The target is a lysozyme from Burkholderiales.

Target sequence: MKAALELLVSLIMRFEGCRLKAYRDVRGIWTIGWGETAGVKEGMVWTQAQADAVLRMRVSQFLLGVYKRAPMLWLEPPERAAACGSLAYNIGLGAFNASTVKRKTNSGEWELAANAFLLWNKSGGRVVNGLTLRRRRERGFYLSAGG

Starting minibinder: MTEEKLKELMELLANSDLEKNPEEIASAFSGEPVERASYRVSGDSSTFRFHFRTKDGSKVLKFTRNSKSARLQIVKVSEDGELVKREEFELERR

Predicted starting complex, target first:
Amino acid sequence: MKAALELLVSLIMRFEGCRLKAYRDVRGIWTIGWGETAGVKEGMVWTQAQADAVLRMRVSQFLLGVYKRAPMLWLEPPERAAACGSLAYNIGLGAFNASTVKRKTNSGEWELAANAFLLWNKSGGRVVNGLTLRRRRERGFYLSAGG
Amino acid sequence: MTEEKLKELMELLANSDLEKNPEEIASAFSGEPVERASYRVSGDSSTFRFHFRTKDGSKVLKFTRNSKSARLQIVKVSEDGELVKREEFELERR
């Protein structure tokens, strides 16, 4: 889990940008730090240290949530777990659990699982170019270890 | 897992048509209904994977072989997704 955790932290820092003052994301949801939404309200302000600490706590929780739902990942390269974690961080563990990504990961169908990342490119019912690009990068990371 | 149990598993897998019925073979070995099983070949290497639920989590197995060796990896995973136990065995092939 340590290697997958560090990879996932790096992915989130690449995709989420860090904002120390609360803002609305493309979905209209109050967001702060490295993409945290839990309990975030207008006017909230964090330090960099708070943002980083919350990120590491959340990444660990999401990664365990991924392993709970896709335990086969414990025997796969850490890049696959990290890619699933990055997806779950963005769409939620509930959506991940219902996803073709989770199902195909659990059946060892890596290429089909990776392609299913591309389905998760909408916000508010509309395709968002930034999500499409993120899904493509996550897909590439998922496949980067082979297998 | 003991070396004796590892040899038993390897003989079962060597004598089984893993391409045809991976879930059926996994269930016969585990004695449990298997949630997922797969068999894949890549070059000289083949990999058989399965996992099944236990009363307190799940177990995942990965058996990889090529012309030189066979390797068995087993993990026990808790209900919360944590790695509880990892075992690995490797044998040279002849």

Whenever a design is called a stronger or weaker binder here, that judgment rests on computed structures and outcomes, not on experiments.

What happens when the binder has glutamine in place of Arg49, tyrosine in place of Phe50, leucine in place of Val60 and tryptophan in place of Asp80? Predicted binding is much weaker, and no reliable complex emerges. In the starting design, Arg49 forms a salt bridge with the target's Glu76, and Val60 rests on the target's Pro71, Met72 and Leu75. Disturbing either could matter, but the four swaps cannot be separated.

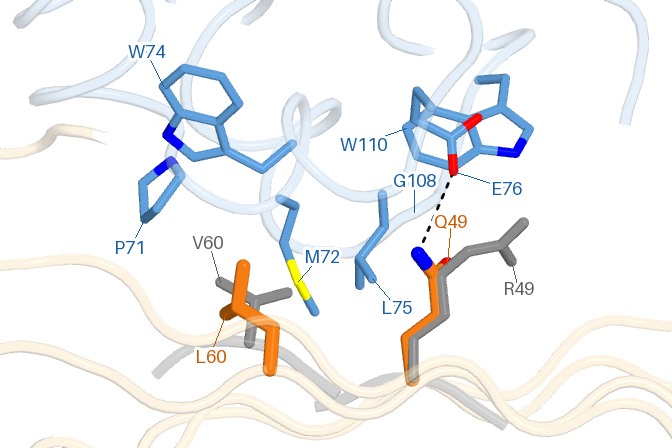
Glutamine in place of Arg49 and leucine in place of Val60 near target Pro71, Met72, Leu75 and Glu76, with old side chains gray, new ones orange and target residues blue. Dashes in these pictures mark polar contacts in a single prediction; the text follows the consensus of the predictions, so the two can differ.

How does glycine in place of the binder's Leu83 fare? This variant is expected to be a weaker binder. The loop leucine lies against the target's Trp74, whereas glycine has no side chain to offer. Binder Val75 and Val84 now reach that tryptophan, but Gly81 loses its backbone hydrogen bond to it, suggesting that the leucine also helps position the loop.

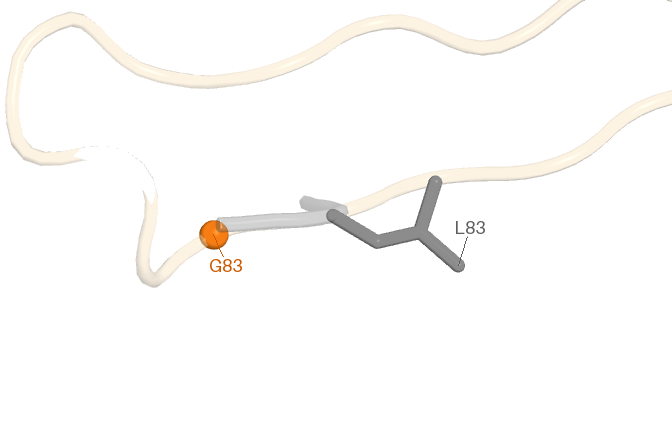
Glycine in place of Leu83, with the old binder laid onto the new pose and no target residue close enough to draw.

What about leucine in place of His51, tyrosine in place of Val60, tryptophan in place of Val75 and leucine in place of Val77? The set is predicted to diminish binding sharply, leaving no dependable pose. These binder strand positions cover the target's Pro71, Met72, Trp74 and Leu75. Enlarging three valines at once may overcrowd that hydrophobic patch.

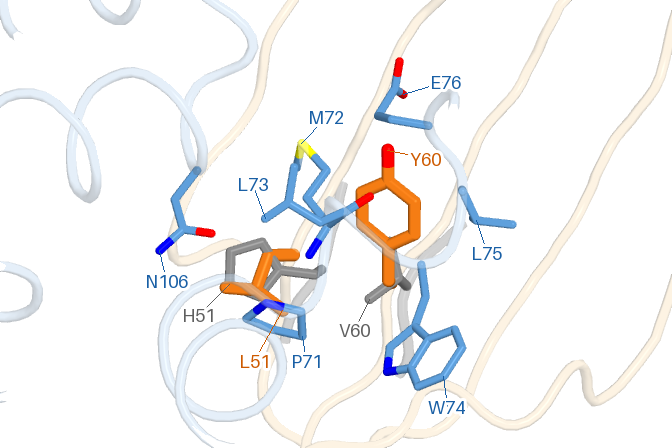
Tyrosine in place of Val60 and leucine in place of His51, laid onto the earlier pose near target Pro71, Met72 and Leu75.

Suppose the binder takes lysine in place of Arg36, isoleucine in place of Val60, aspartate in place of Glu79 and leucine in place of Glu82? It is predicted to bind more weakly. Lys36 still meets the target's Ser107 but no longer Asn106, and the shorter Asp79 gives up a faint contact with target Lys68. Ile60 and Leu82 keep their predecessors' partners, so even the extra carbon at position 60 reaches nothing new.

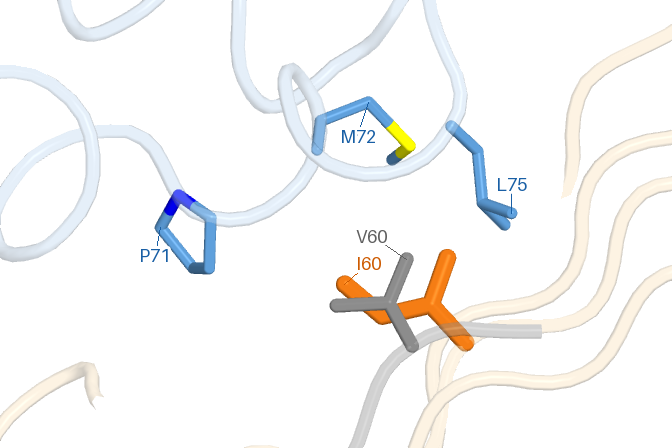
Isoleucine in place of Val60, beside target Pro71, Met72 and Leu75.

What follows from phenylalanine in place of Arg49, methionine in place of His51, tyrosine in place of Val60 and tryptophan in place of Gly81? The result is expected to be a far weaker binder, with no trustworthy placement on the target. Phenylalanine cannot form a salt bridge with target Glu76, and tryptophan may distort the binder loop where Gly81 hydrogen-bonds to target Trp74.

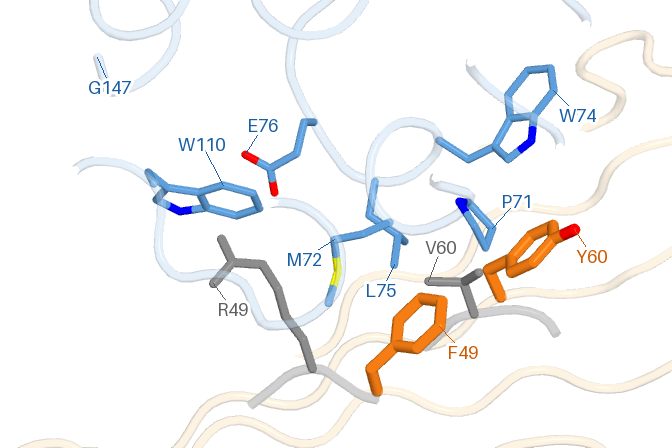
Phenylalanine in place of Arg49 and tyrosine in place of Val60, near target Met72, Leu75, Glu76 and Trp110.

How does the binder respond to tyrosine in place of Arg49, asparagine in place of His51, valine in place of Lys62 and tyrosine in place of Glu82? Predicted binding is far weaker, and the complex cannot be modelled with confidence. Both positive partners of the target's Glu76 are gone. Valine also cannot supply the hydrogen bond that Lys62 gives to the backbone of target Leu75.

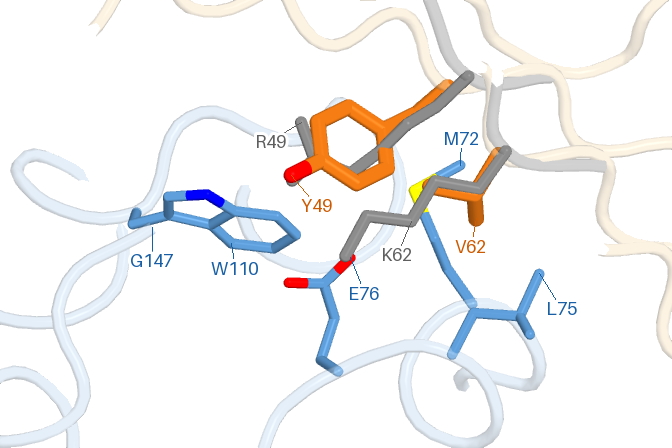
Tyrosine in place of Arg49 and valine in place of Lys62, laid onto the earlier pose near target Leu75, Glu76 and Trp110.

What comes of glutamine in place of Arg40, glycine in place of Ser58, leucine in place of Val60 and alanine in place of Glu79? Together they are predicted to diminish binding. Binder position 40 trades a salt bridge with target Glu111 for hydrogen bonds to Gly108 and Trp110, and Leu60 additionally reaches target Trp74. However, binder positions 58 and 77 lose touch with target Pro71, and position 79 with Lys68. New contacts alone do not guarantee a better design.

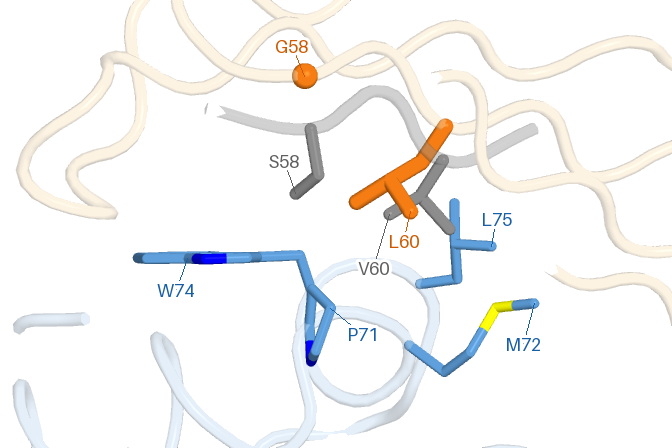
Leucine in place of Val60 and glycine in place of Ser58, near target Pro71, Met72, Trp74 and Leu75.

What does aspartate in place of the binder's Gly31 do? This variant is predicted to bind more tightly, and it replaces the starting design as the current lead. Neither residue makes a lasting contact with the target from this loop, so the contacts do not explain the gain.

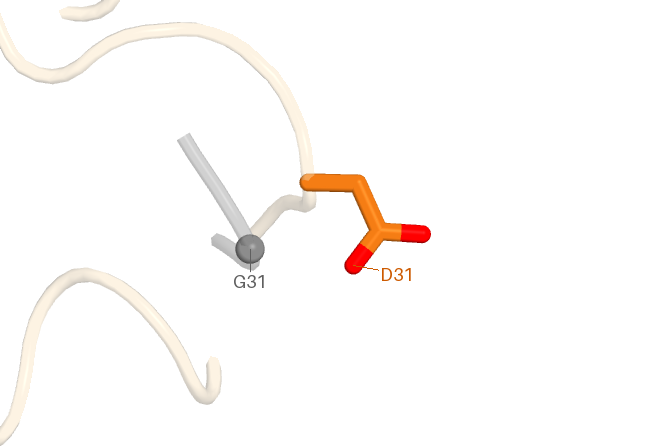
Aspartate in place of Gly31, with no target residue near enough to draw.

With Asp31 kept, what is the effect of glutamine in place of Ser38, leucine in place of Arg40 and methionine in place of Lys62? Predicted binding is weaker. Gln38 gains a hydrogen bond to the target's Ser107 backbone, while Leu40 loses arginine's links to target Gly108 and Glu111. Met62 still lies against target Leu75 but has no amino group to bond with that residue's backbone or pair with Glu76.

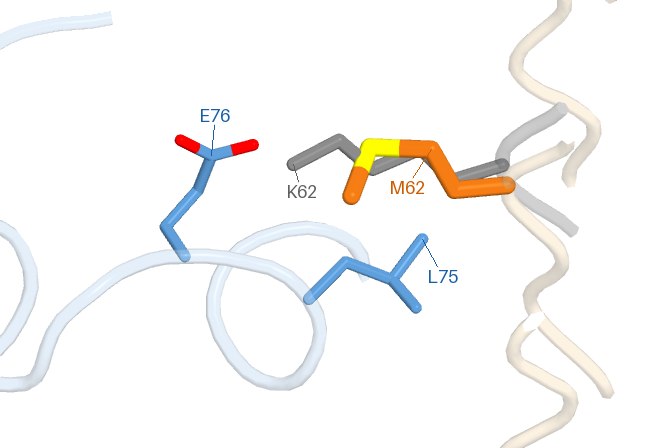
Methionine in place of Lys62, beside target Leu75 and Glu76.

What if the binder carries glutamine in place of Arg40, glutamate in place of Arg49, aspartate in place of Lys62 and leucine in place of Val77? It is expected to be a much weaker binder, and no convincing complex forms. Two positive charges that paired with the target's Glu76 become negative, so repulsion is a plausible cause.

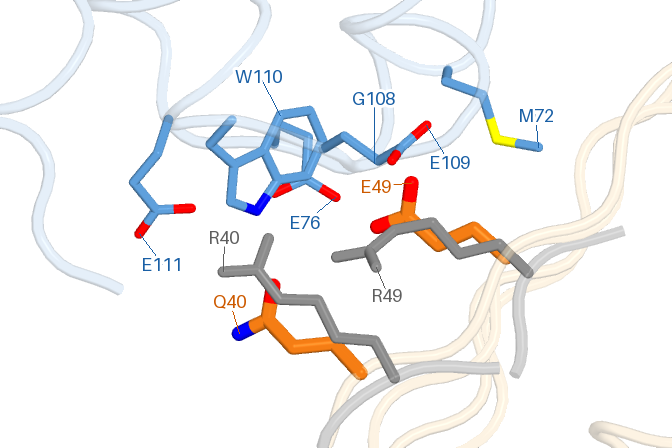
Glutamate in place of Arg49 and glutamine in place of Arg40, laid onto the earlier pose near target Glu76, Glu109 and Glu111.

And leucine in place of Arg40, glutamate in place of Arg49, tyrosine in place of Phe50 and aspartate in place of Glu82? This combination is predicted to diminish binding greatly, again without a reliable pose. Binder Lys62 remains, but position 49 still brings an acid toward target Glu76. The shorter Asp82 might also loosen the contact with target Leu64.

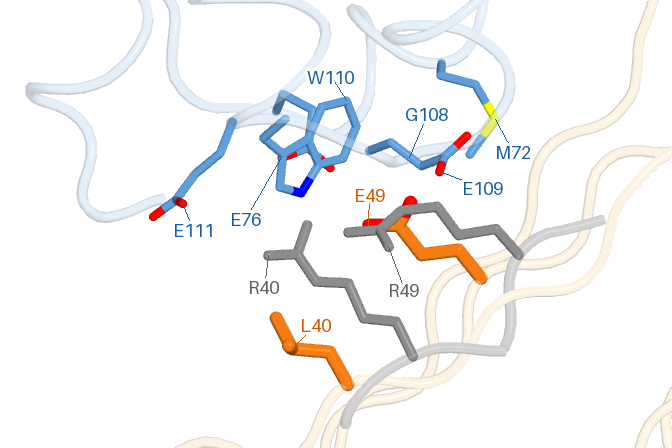
Glutamate in place of Arg49 and leucine in place of Arg40, near target Glu76, Trp110 and Glu111.

How does methionine in place of Arg40 behave alone? Predicted binding is essentially unchanged, and the current lead stays. Methionine only brushes the target's Gly108, giving up both the hydrogen bond there and the salt bridge with Glu111, while binder Arg49 picks up a contact with Gly108. The charge at position 40 therefore seems dispensable.

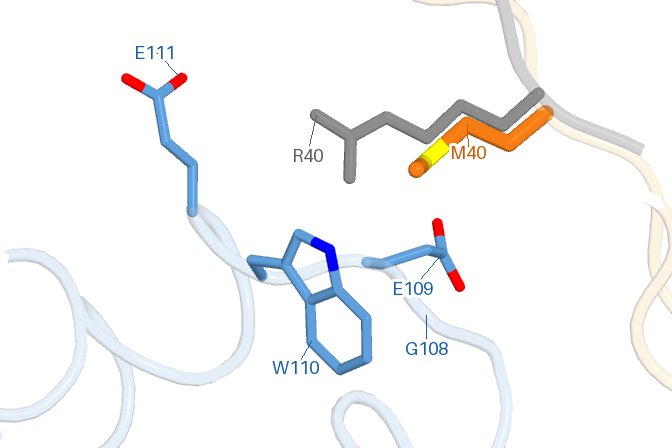
Methionine in place of Arg40, near target Gly108, Glu109, Trp110 and Glu111.

What results from leucine in place of Arg40, tyrosine in place of Lys62 and glutamine in place of Glu82? The binder is predicted to bind far more weakly, with no credible pose. Since position 40 can do without its charge, suspicion falls more on position 62, where a rigid, neutral ring replaces lysine's flexible reach to target Leu75 and Glu76. That swap is not isolated, though.

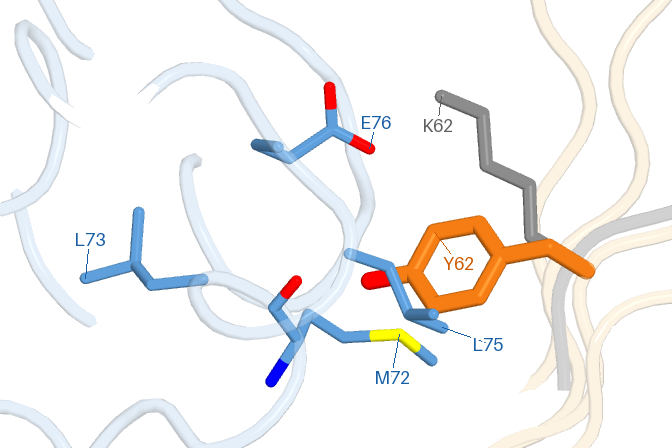
Tyrosine in place of Lys62, laid onto the earlier pose near target Met72, Leu75 and Glu76.

Where do leucine in place of Phe50, isoleucine in place of His51 and glutamate in place of Asp80 take the design? They are predicted to boost binding, and all three enter the current lead. Its His51 rested only on target Pro71, whereas Ile51 spans Pro71, Met72 and Asn106, so a branched hydrophobic side chain may fit well here. Leu50 and Glu80 only graze the target, while binder Ser38, Arg40 and Arg49 gain contacts along target Ser107 to Glu109. The credit belongs to the set.

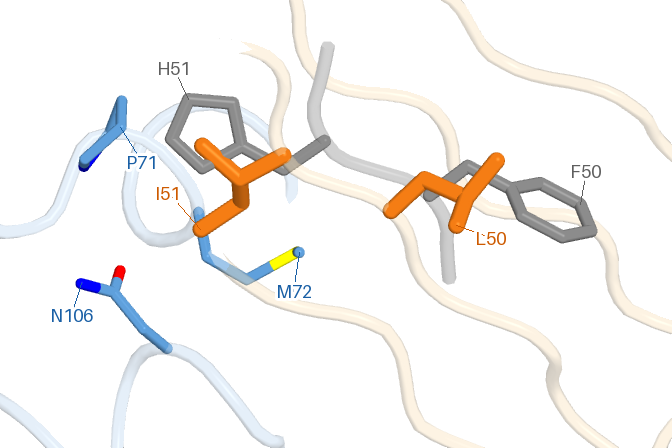
Isoleucine in place of His51 and leucine in place of Phe50, near target Pro71, Met72 and Asn106.

What happens with leucine in place of Arg40, lysine in place of Ser42, valine in place of Leu61 and tyrosine in place of Glu87? Predicted binding is stronger, making this variant the current lead. Leu40 lies against the target's Gly108 and Glu109, where arginine had made polar bonds, and binder Arg36 gains a contact with target Asn106. Lys42 and Val61 skim the target, and Tyr87 has no steady contact. Binder Arg49 loses its links to target Glu76 and Trp110, so its salt bridge appears optional. Leu40 also featured in designs with weaker predicted binding, so its value may depend on context.

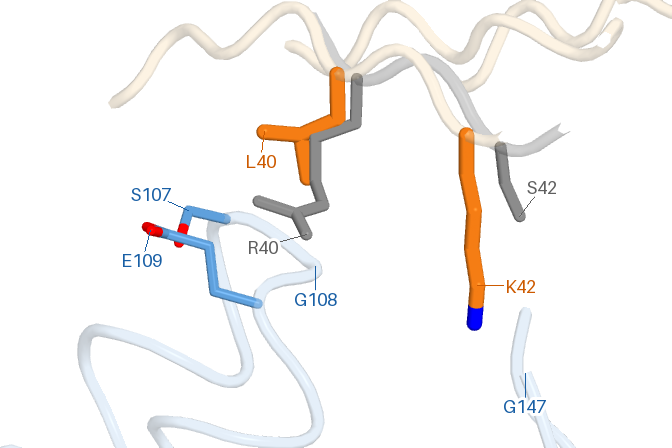
Leucine in place of Arg40 and lysine in place of Ser42, near target Gly108, Glu109 and Gly147.

How do serine in place of Thr2, arginine in place of Leu40 and arginine in place of Ile51 compare? This variant is expected to be a much weaker binder. Salt bridges return from binder Arg40 to target Glu111 and from Arg49 to Glu76, and position 2 stays clear of the target. Arg51 hydrogen-bonds to target Asn106 but leaves Met72, while binder Arg36 and Ser38 each lose a contact. A long, charged side chain beside the hydrophobic patch may cost more than the polar bonds repay.

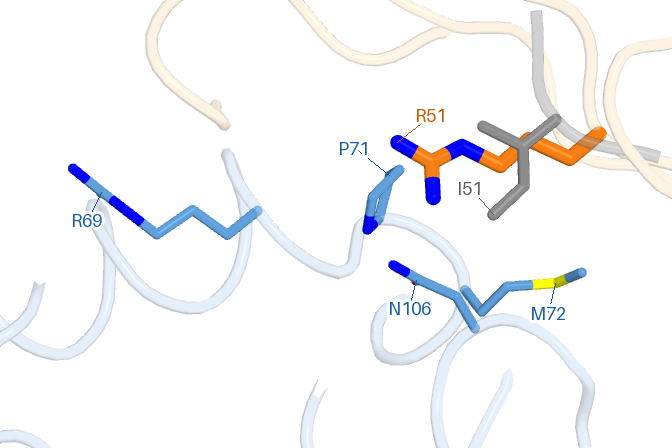
Arginine in place of Ile51, near target Arg69, Pro71, Met72 and Asn106.

What about isoleucine in place of Leu50, serine in place of Gly81 and phenylalanine in place of Leu83? Predicted binding is much weaker. Position 50 still just grazes target Met72, but both loop positions let go of target Trp74. Binder Val75 and Val84 meet that ring instead, and Lys62 loses its hydrogen bond to target Leu75. The shift resembles the one with glycine at position 83, suggesting that the loop needs a particular shape rather than simply bulk.

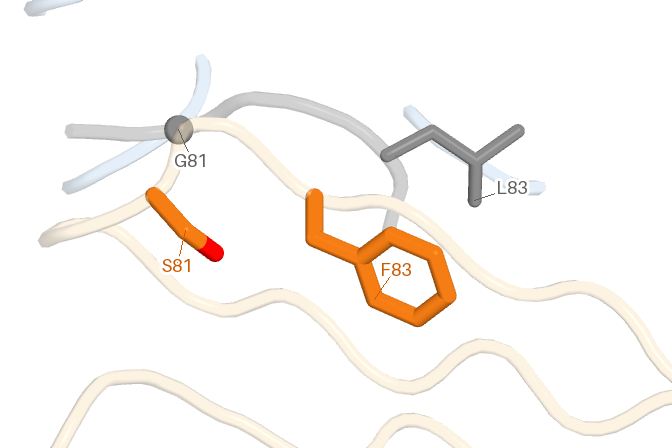
Serine in place of Gly81 and phenylalanine in place of Leu83, with the old binder laid onto the new pose and no target residue close enough to draw.

The best design overall carries Asp31, Leu40, Lys42, Leu50, Ile51, Val61, Glu80 and Tyr87. It is predicted to bind far more tightly than the starting design, with a confidently modelled interface.

Final sequence: MTEEKLKELMELLANSDLEKNPEEIASAFSDEPVERASYLVKGDSSTFRLIFRTKDGSKVVKFTRNSKSARLQIVKVSEEGELVKRYEFELERR

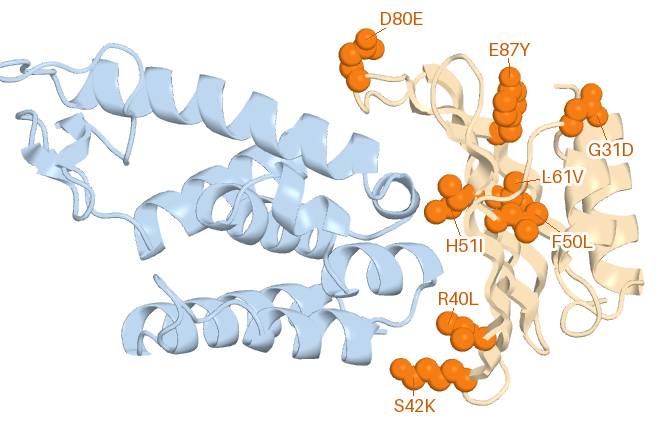
The final complex, with the target pale blue, the binder pale orange and side chains that differ from the start as orange spheres.

The predictions favor compact hydrophobic side chains over the target's Pro71, Met72, Trp74 and Leu75, supplied by binder Ile51, Val60, Val75 and Val77. Target Trp74 is best served by the Gly81 backbone and Leu83, with binder Arg86 bonding to its backbone. Binder Lys62 suits the patch's edge, where it hydrogen-bonds to the backbone of target Leu75 and pairs with Glu76. Along target Asn106 to Glu109, the favored arrangement is binder Arg36, Ser38, Leu40 and Arg49, with position 40 needing no charge and Arg49 also resting on target Met72.

The predictions argue against acids facing target Glu76, arginine at binder position 51, larger residues at position 60, replacing Arg49 or Lys62, and reshaping the loop at Gly81 and Leu83. Most of these cautions come from combined swaps, and only the removal of Leu83 was tested alone.